The target is an anti-sigma regulatory factor from Actinomycetota.

Target sequence: MVDTIDLAVPADPIYVGLIRSAAAHIAAHADLTLDAIDDLRLAVDEAFAVLIAHNPESGTVSVRFHIHADHLAVEMTGPSGGPEPDRSSFAWTVLTALVHEVTTEVLPGKLVKLTLTAKAVASA

Starting binder sequence: SELEEALAQLEARKEAAEAAAESPDGELDADGLLVYYEGELYLSLDEIYDIIGERIIEKFENQ

The two are predicted to dock like this:
Amino acid sequence: MVDTIDLAVPADPIYVGLIRSAAAHIAAHADLTLDAIDDLRLAVDEAFAVLIAHNPESGTVSVRFHIHADHLAVEMTGPSGGPEPDRSSFAWTVLTALVHEVTTEVLPGKLVKLTLTAKAVASA
Amino acid sequence: SELEEALAQLEARKEAAEAAAESPDGELDADGLLVYYEGELYLSLDEIYDIIGERIIEKFENQ
Repeated sequence: MVDTIDLAVPADPIYVGLIRSAAAHIAAHADLTLDAIDDLRLAVDEAFAVLIAHNPESGTVSVRFHIHADHLAVEMTGPSGGPEPDRSSFAWTVLTALVHEVTTEVLPGKLVKLTLTAKAVASA
Repeated sequence: SELEEALAQLEARKEAAEAAAESPDGELDADGLLVYYEGELYLSLDEIYDIIGERIIEKFENQ
């Protein structure tokens, strides 16, 4: 059974620290290495910035953590205000350098979802 | 090269973050540079950008 944890904050940079702290805590429970936890914390910051870049202080950033036996998936959905991130962008380069996999999806209401997948100890 | 371009962009982002950190009115820019700050990550800006740089290099070496 996959454990899930949900949280939501206003789309305001002042709140990214809460998401970062939650990600680190959950990643430790998911048995990620210290390096992978630090990488995920940085990836969450980058993803948050991407999600609010075109529509700052409007709406909500929703985060769902999926704790699997061998990986942690972090879904982050935000108002963006623009298209999903370009696969050639520097933000994409940073995200894919920090975590095992990054996917994107445009949702109804012009929301953008980024899913970050970090592997646990056996995959590190 | 693509790696050299990525590292140059990373250095430019780091320089912008350092400049913004010295501003009392520092704001999040479109690239999210101000979300990386020392106190909440338990890492200095130098350490943060060193980690990112190392991961970018590893990414290109594994291609």

All structures and effects described here are computer predictions, with no experiment to confirm them.

## Mutant 1: position 55

The binder edit p.Arg55Ile underperforms the starting sequence in silico. Arg55, in helix 2, forms a salt bridge with target Asp39 and rests against target Ala97 and Leu98. Isoleucine is shorter and uncharged, and the mutant cannot be placed reliably on the target, which suggests that the charge pair helps position the binder. The starting design remains the parent sequence.

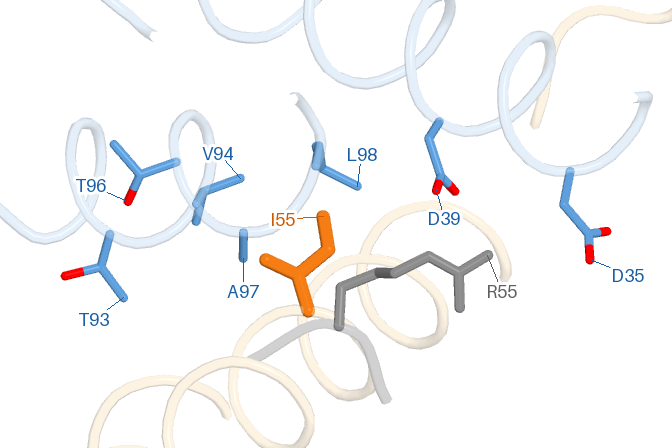
Binder edit p.Arg55Ile overlaid on the parent pose, with the old side chain gray, the new one orange and target residues, including Asp39, Ala97 and Leu98, blue. Throughout, dashed lines are the polar contacts of just the one model drawn; the text goes by what most predictions agree on, which may be fewer bonds.

## Mutant 2: positions 10 and 41

Introducing p.Leu10Arg/p.Leu41Met is expected to reduce affinity. In the parent sequence, Leu10 in helix 1 lies against target Phe90, while Leu41 in strand 3 only grazes target Arg41. The mutant has no dependable binding mode. Replacing a nonpolar partner of Phe90 with a charged one may be responsible, but the edits cannot be separated, and both are dropped.

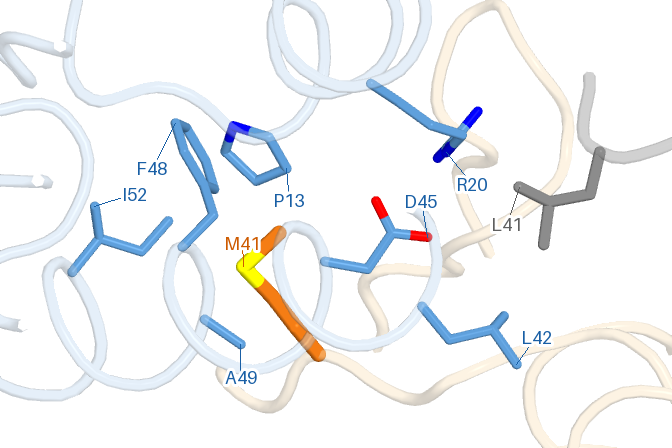
Edit p.Leu41Met overlaid on the parent pose, with target Pro13, Phe48, Ala49 and Ile52.

## Mutant 3: positions 28 and 35

With p.Leu28Asp/p.Val35Phe, predicted affinity is essentially unchanged. In strand 1, aspartate gives up the contact that Leu28 makes with target Pro13. In strand 2, the larger Phe35 reaches target Arg20 and Leu42, where valine has no lasting contact, and the binder shifts. Loss and gain may cancel, and neither edit is kept.

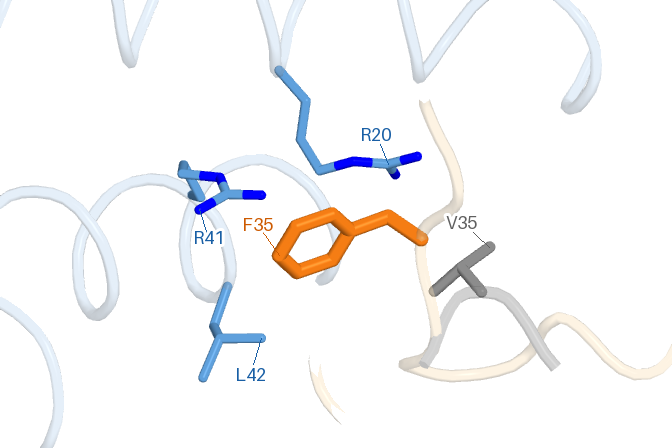
Edit p.Val35Phe with target Arg20, Arg41 and Leu42, the parent superimposed on the new pose.

## Mutant 4: positions 33 and 48

The mutant p.Leu33Ser/p.Ile48Asp outperforms the parent sequence in silico by a wide margin. In strand 2, Ser33 hydrogen-bonds to target Arg20, whereas leucine has no consistent partner. In helix 2, Asp48 retains isoleucine's contact with target Leu42 and adds a salt bridge to target Arg41.

The binder also repositions, bringing its Leu34 against target Arg20 and its Leu43 against target Leu42 and Asp45. Supplying polar partners for the target's arginines probably explains the gain, although neither edit can be credited alone. Both enter the parent sequence.

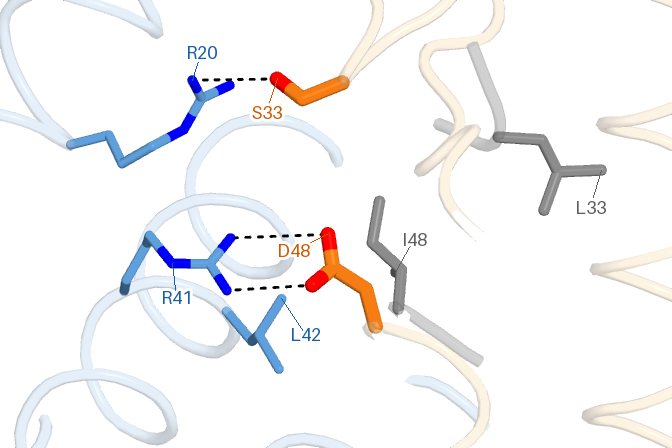
Edits p.Leu33Ser/p.Ile48Asp with target Arg20, Arg41 and Leu42, the earlier binder superimposed on the new pose.

## Mutant 5: positions 6, 9 and 33

Combining p.Ala6Val/p.Gln9Thr/p.Ser33Glu is expected to leave affinity about the same. In helix 1, Val6 settles against target Phe90 and Thr93, which alanine only brushes, and Thr9 keeps glutamine's contact with Phe90. Glu33 replaces the hydrogen bond to target Arg20 with a salt bridge. These favorable-looking contacts do not explain the flat result, and the parent sequence stands.

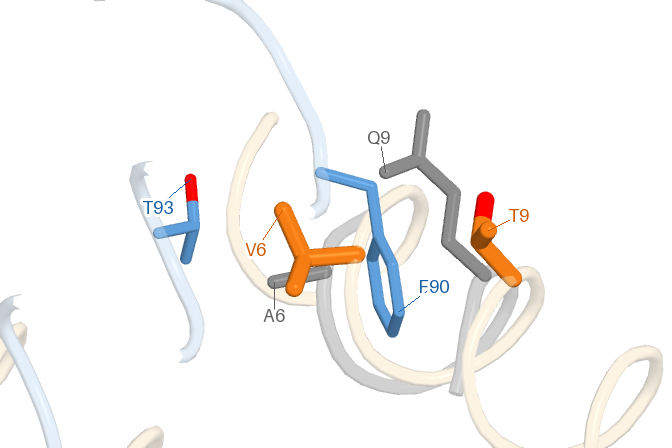
Edits p.Ala6Val/p.Gln9Thr beside target Phe90 and Thr93.

## Mutant 6: positions 33 and 60

In silico, p.Ser33Tyr/p.Phe60Trp underperforms severely. It replaces the serine bonded to target Arg20 and enlarges a helix 2 residue that has no stable target contact. No convincing complex emerges. Tyrosine may be too bulky beside Arg20, though tryptophan could also contribute. Both edits are discarded.

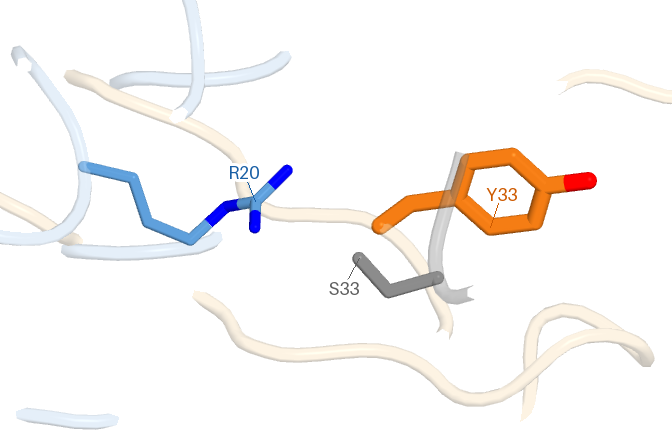
Edit p.Ser33Tyr overlaid on the parent pose, near target Arg20.

## Mutant 7: positions 9 and 34

The pair p.Gln9Met/p.Leu34Ile roughly matches the parent sequence in silico. Methionine touches target Phe90 just as glutamine does. In strand 2, Leu34 contacts target Val16, Arg20 and Asp45, while Ile34 keeps only Val16. A new contact between binder Leu41 and target Pro13 may compensate. The edits are not carried forward.

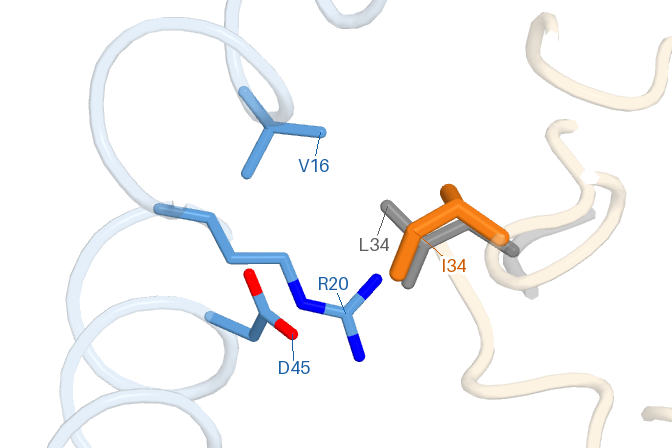
Edit p.Leu34Ile among target Val16, Arg20 and Asp45.

## Mutant 8: position 43

The edit p.Leu43Tyr is expected to enhance affinity. Leu43, in strand 3, sits against target Leu42 and Asp45, but its side chain cannot hydrogen-bond. Tyrosine stays against Leu42 and forms hydrogen bonds to that residue's backbone and to target Glu46. A ring tipped with a hydroxyl seems well suited to this partly nonpolar, partly acidic patch. Elsewhere, binder Leu41 gains target Pro13 and binder Leu34 leaves target Arg20. Tyr43 joins the parent sequence.

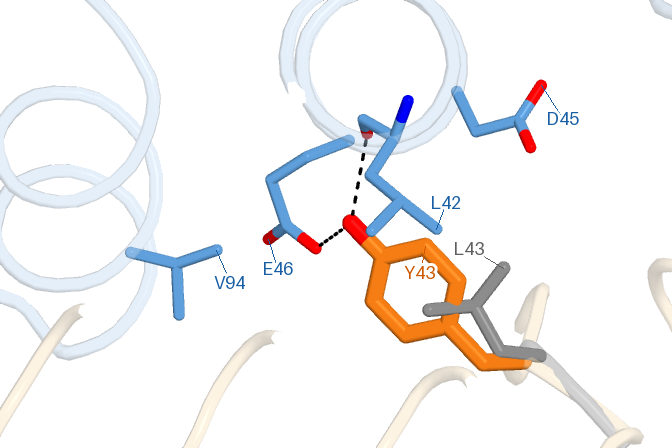
Edit p.Leu43Tyr with target Leu42, Asp45, Glu46 and Val94.

## Mutant 9: position 55

Applied to the updated parent sequence, p.Arg55Ile greatly underperforms in silico. Arg55 still pairs with target Asp39 and leans on target Ala97 and Leu98, and with isoleucine the binder's placement again becomes uncertain. The polar contacts acquired elsewhere apparently cannot make up for the arginine, which stays.

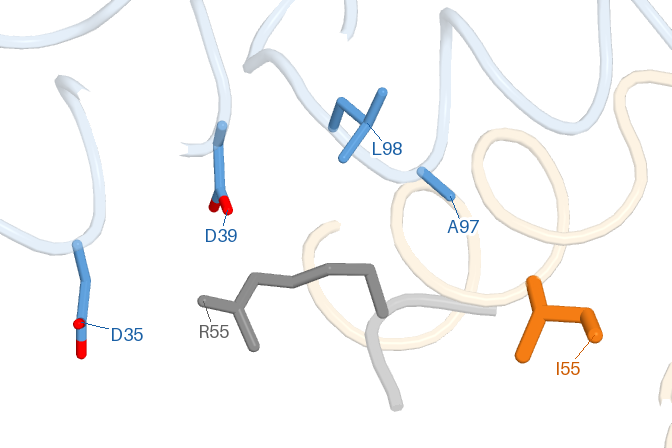
Edit p.Arg55Ile overlaid on the parent pose, with target Asp35, Asp39, Ala97 and Leu98.

## Mutant 10: position 55

Reduced affinity is expected from p.Arg55Val. Valine preserves the nonpolar contacts with target Ala97 and Leu98 but loses target Asp39, pointing to arginine's reach and charge as the useful features. Elsewhere, binder Arg13 gains a salt bridge to target Glu46, binder Ile52 meets target Leu42, and binder Leu41 leaves target Pro13. The edit is dropped.

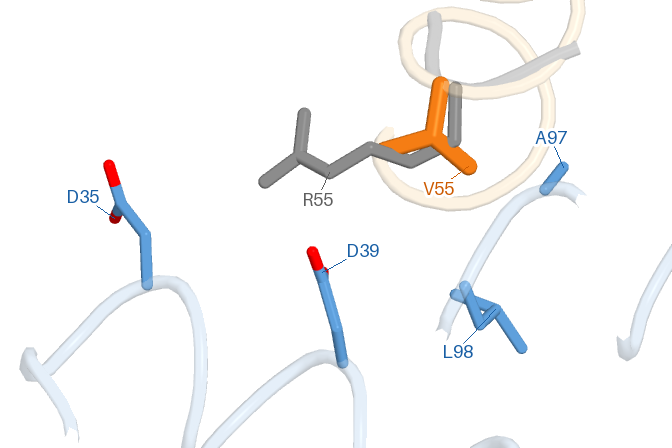
Edit p.Arg55Val near target Asp35, Asp39, Ala97 and Leu98.

## Mutant 11: position 9

The edit p.Gln9Tyr is about neutral in silico. Tyrosine lies against target Phe90, as glutamine does, while binder Lys59 loses a hydrogen bond to target Thr96. Together with the threonine and methionine mutants, this suggests that position 9 is tolerant but offers little to gain. Gln9 remains.

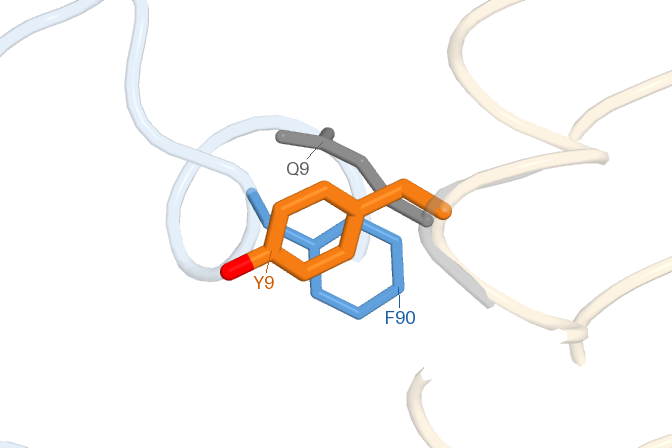
Edit p.Gln9Tyr beside target Phe90.

## Mutant 12: positions 29, 34 and 56

The combination p.Asp29Val/p.Leu34Ile/p.Ile56Leu outperforms the parent sequence in silico. In strand 1, Val29 trades a salt bridge with target Arg20 for nonpolar contact with target Pro13 and Ile14. Ile34 keeps target Asp45 but loses Val16, and Leu56 in helix 2 touches target Ala97 as well as Thr93.

Around them, binder Tyr43 gains target Asp45 and binder Phe60 gains target Thr93. Binder Asp31 loses its salt bridge to Arg20, while binder Leu41 and Lys59 stop packing against target Pro13 and Thr96, respectively. Improved hydrophobic fit may outweigh the lost charge pairs, since exposed salt bridges compete with water. No edit is isolated here, and all three pass into the parent sequence.

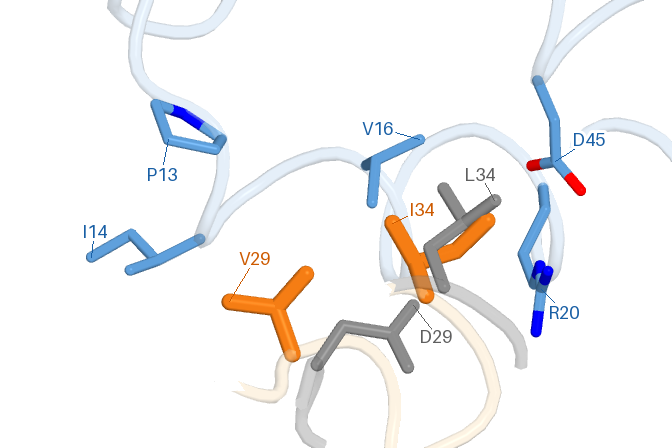
Edits p.Asp29Val/p.Leu34Ile with target Pro13, Ile14, Val16, Arg20 and Asp45.

## Mutant 13: position 10

On its own, p.Leu10Ser is expected to reduce affinity sharply. Leu10 covers part of target Phe90, and with small, polar serine no trustworthy pose is found. This fits the earlier mutant carrying arginine here and suggests that the aromatic ring needs a hydrophobic partner at position 10. Leucine is retained.

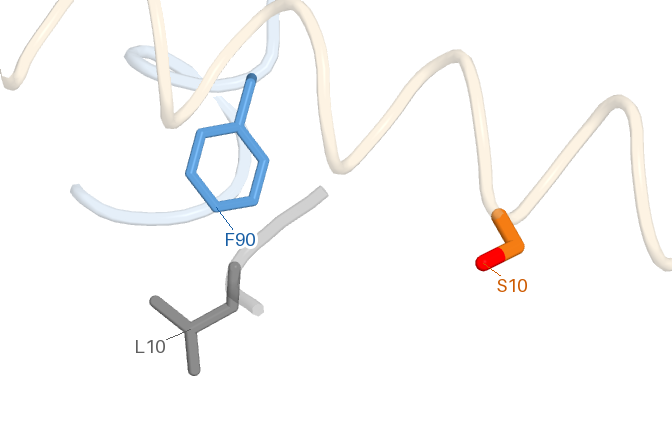
Edit p.Leu10Ser overlaid on the parent pose, next to target Phe90.

## Mutant 14: positions 30 and 55

The mutant p.Ala30Ser/p.Arg55Leu underperforms heavily in silico. Ala30, in a loop, only skims target Val16, Gly17 and Arg20, whereas Arg55 holds the salt bridge to target Asp39. The mutant's binding mode is unresolved. Given the other edits at position 55, losing arginine is the likelier cause, though serine may play a part. Neither edit is kept.

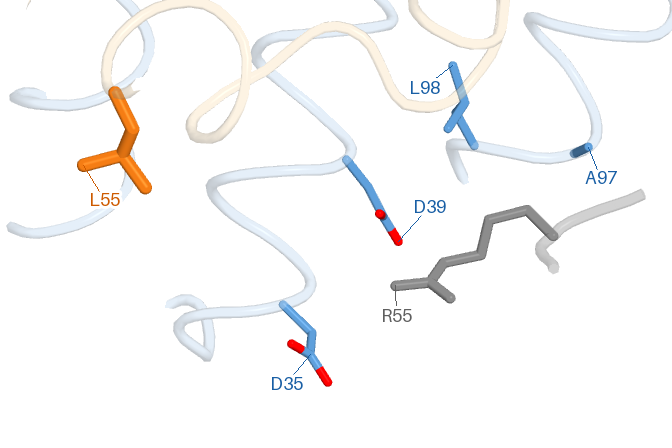
Edit p.Arg55Leu overlaid on the parent pose, with target Asp35, Asp39, Ala97 and Leu98.

## Mutant 15: positions 34 and 51

For p.Ile34Lys/p.Ile51Glu, a large reduction in affinity is expected. Ile34 touches target Asp45, yet lysine finds no lasting partner despite its complementary charge. Glu51, in helix 2, keeps isoleucine's contact with target Leu42 but brings negative charge close to target Asp38 and Asp39, probably causing repulsion.

The binder moves, and its Val29, Ser33 and Tyr36 lose target Ile14, Arg20 and Pro13, respectively. Binder Arg13 picks up target Glu46 and, along with binder Leu56, target Phe90, apparently without making up the loss. The parent sequence is unchanged.

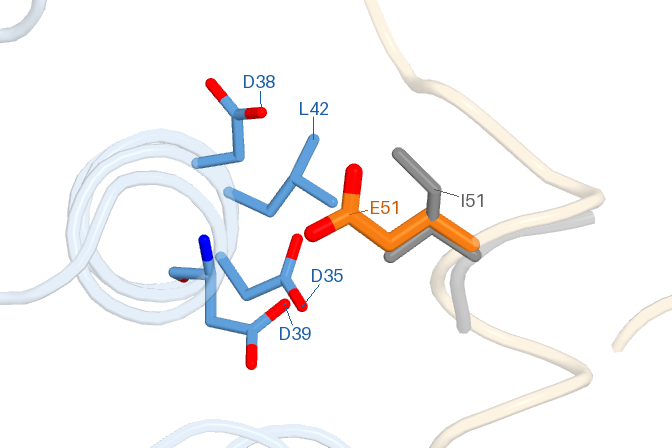
Edit p.Ile51Glu among target Asp35, Asp38, Asp39 and Leu42.

## Mutant 16: position 48

With p.Asp48Gly, the binder strongly underperforms in silico. Lacking a side chain, glycine loses the salt bridge to target Arg41 and hardly reaches target Leu42, and it may also destabilize helix 2. A new salt bridge from binder Arg13 to target Glu46 does not rescue the mutant, so Asp48 stays.

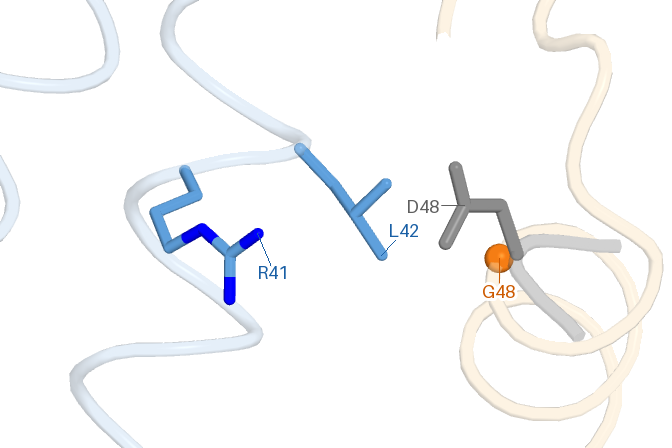
Edit p.Asp48Gly beside target Arg41 and Leu42.

## The resulting design

The best design is mutant 12, which carries p.Asp29Val/p.Leu33Ser/p.Leu34Ile/p.Leu43Tyr/p.Ile48Asp/p.Ile56Leu relative to the start. It far outperforms the starting binder in silico, and its interface is predicted with confidence.

Final binder sequence: SELEEALAQLEARKEAAEAAAESPDGELVADGSIVYYEGELYYSLDEDYDIIGERLIEKFENQ

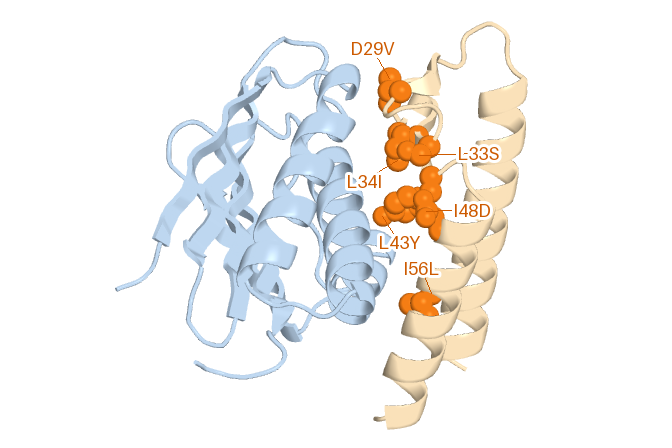
The whole final complex, with the target pale blue, the binder pale orange and side chains that differ from the start as orange spheres.

## What this target wants from a binder

The predictions favor matched polar partners along the target helix that runs through Asp39 and Glu46. Binder position 55 calls for arginine opposite Asp39, position 48 for aspartate opposite Arg41, and position 43 for tyrosine, which bonds to Glu46 and the backbone of target Leu42. Single edits support each of these choices. At binder position 33, serine or glutamate can engage target Arg20.

Around this center, the models favor hydrophobic side chains, most clearly binder Leu10 against target Phe90. Evidence from combined edits also supports binder Ile51 on target Leu42, Val29 on target Pro13 and Ile14, Leu56 on target Thr93 and Ala97, and leucine or isoleucine at position 34. Position 9 appears permissive.

The predictions argue against aliphatic replacements for binder Arg55, glycine at 48 and polar residues at 10. More tentatively, they disfavor a bulky ring at 33, lysine at 34 and negative charge at 51, beside the target's Asp38 and Asp39.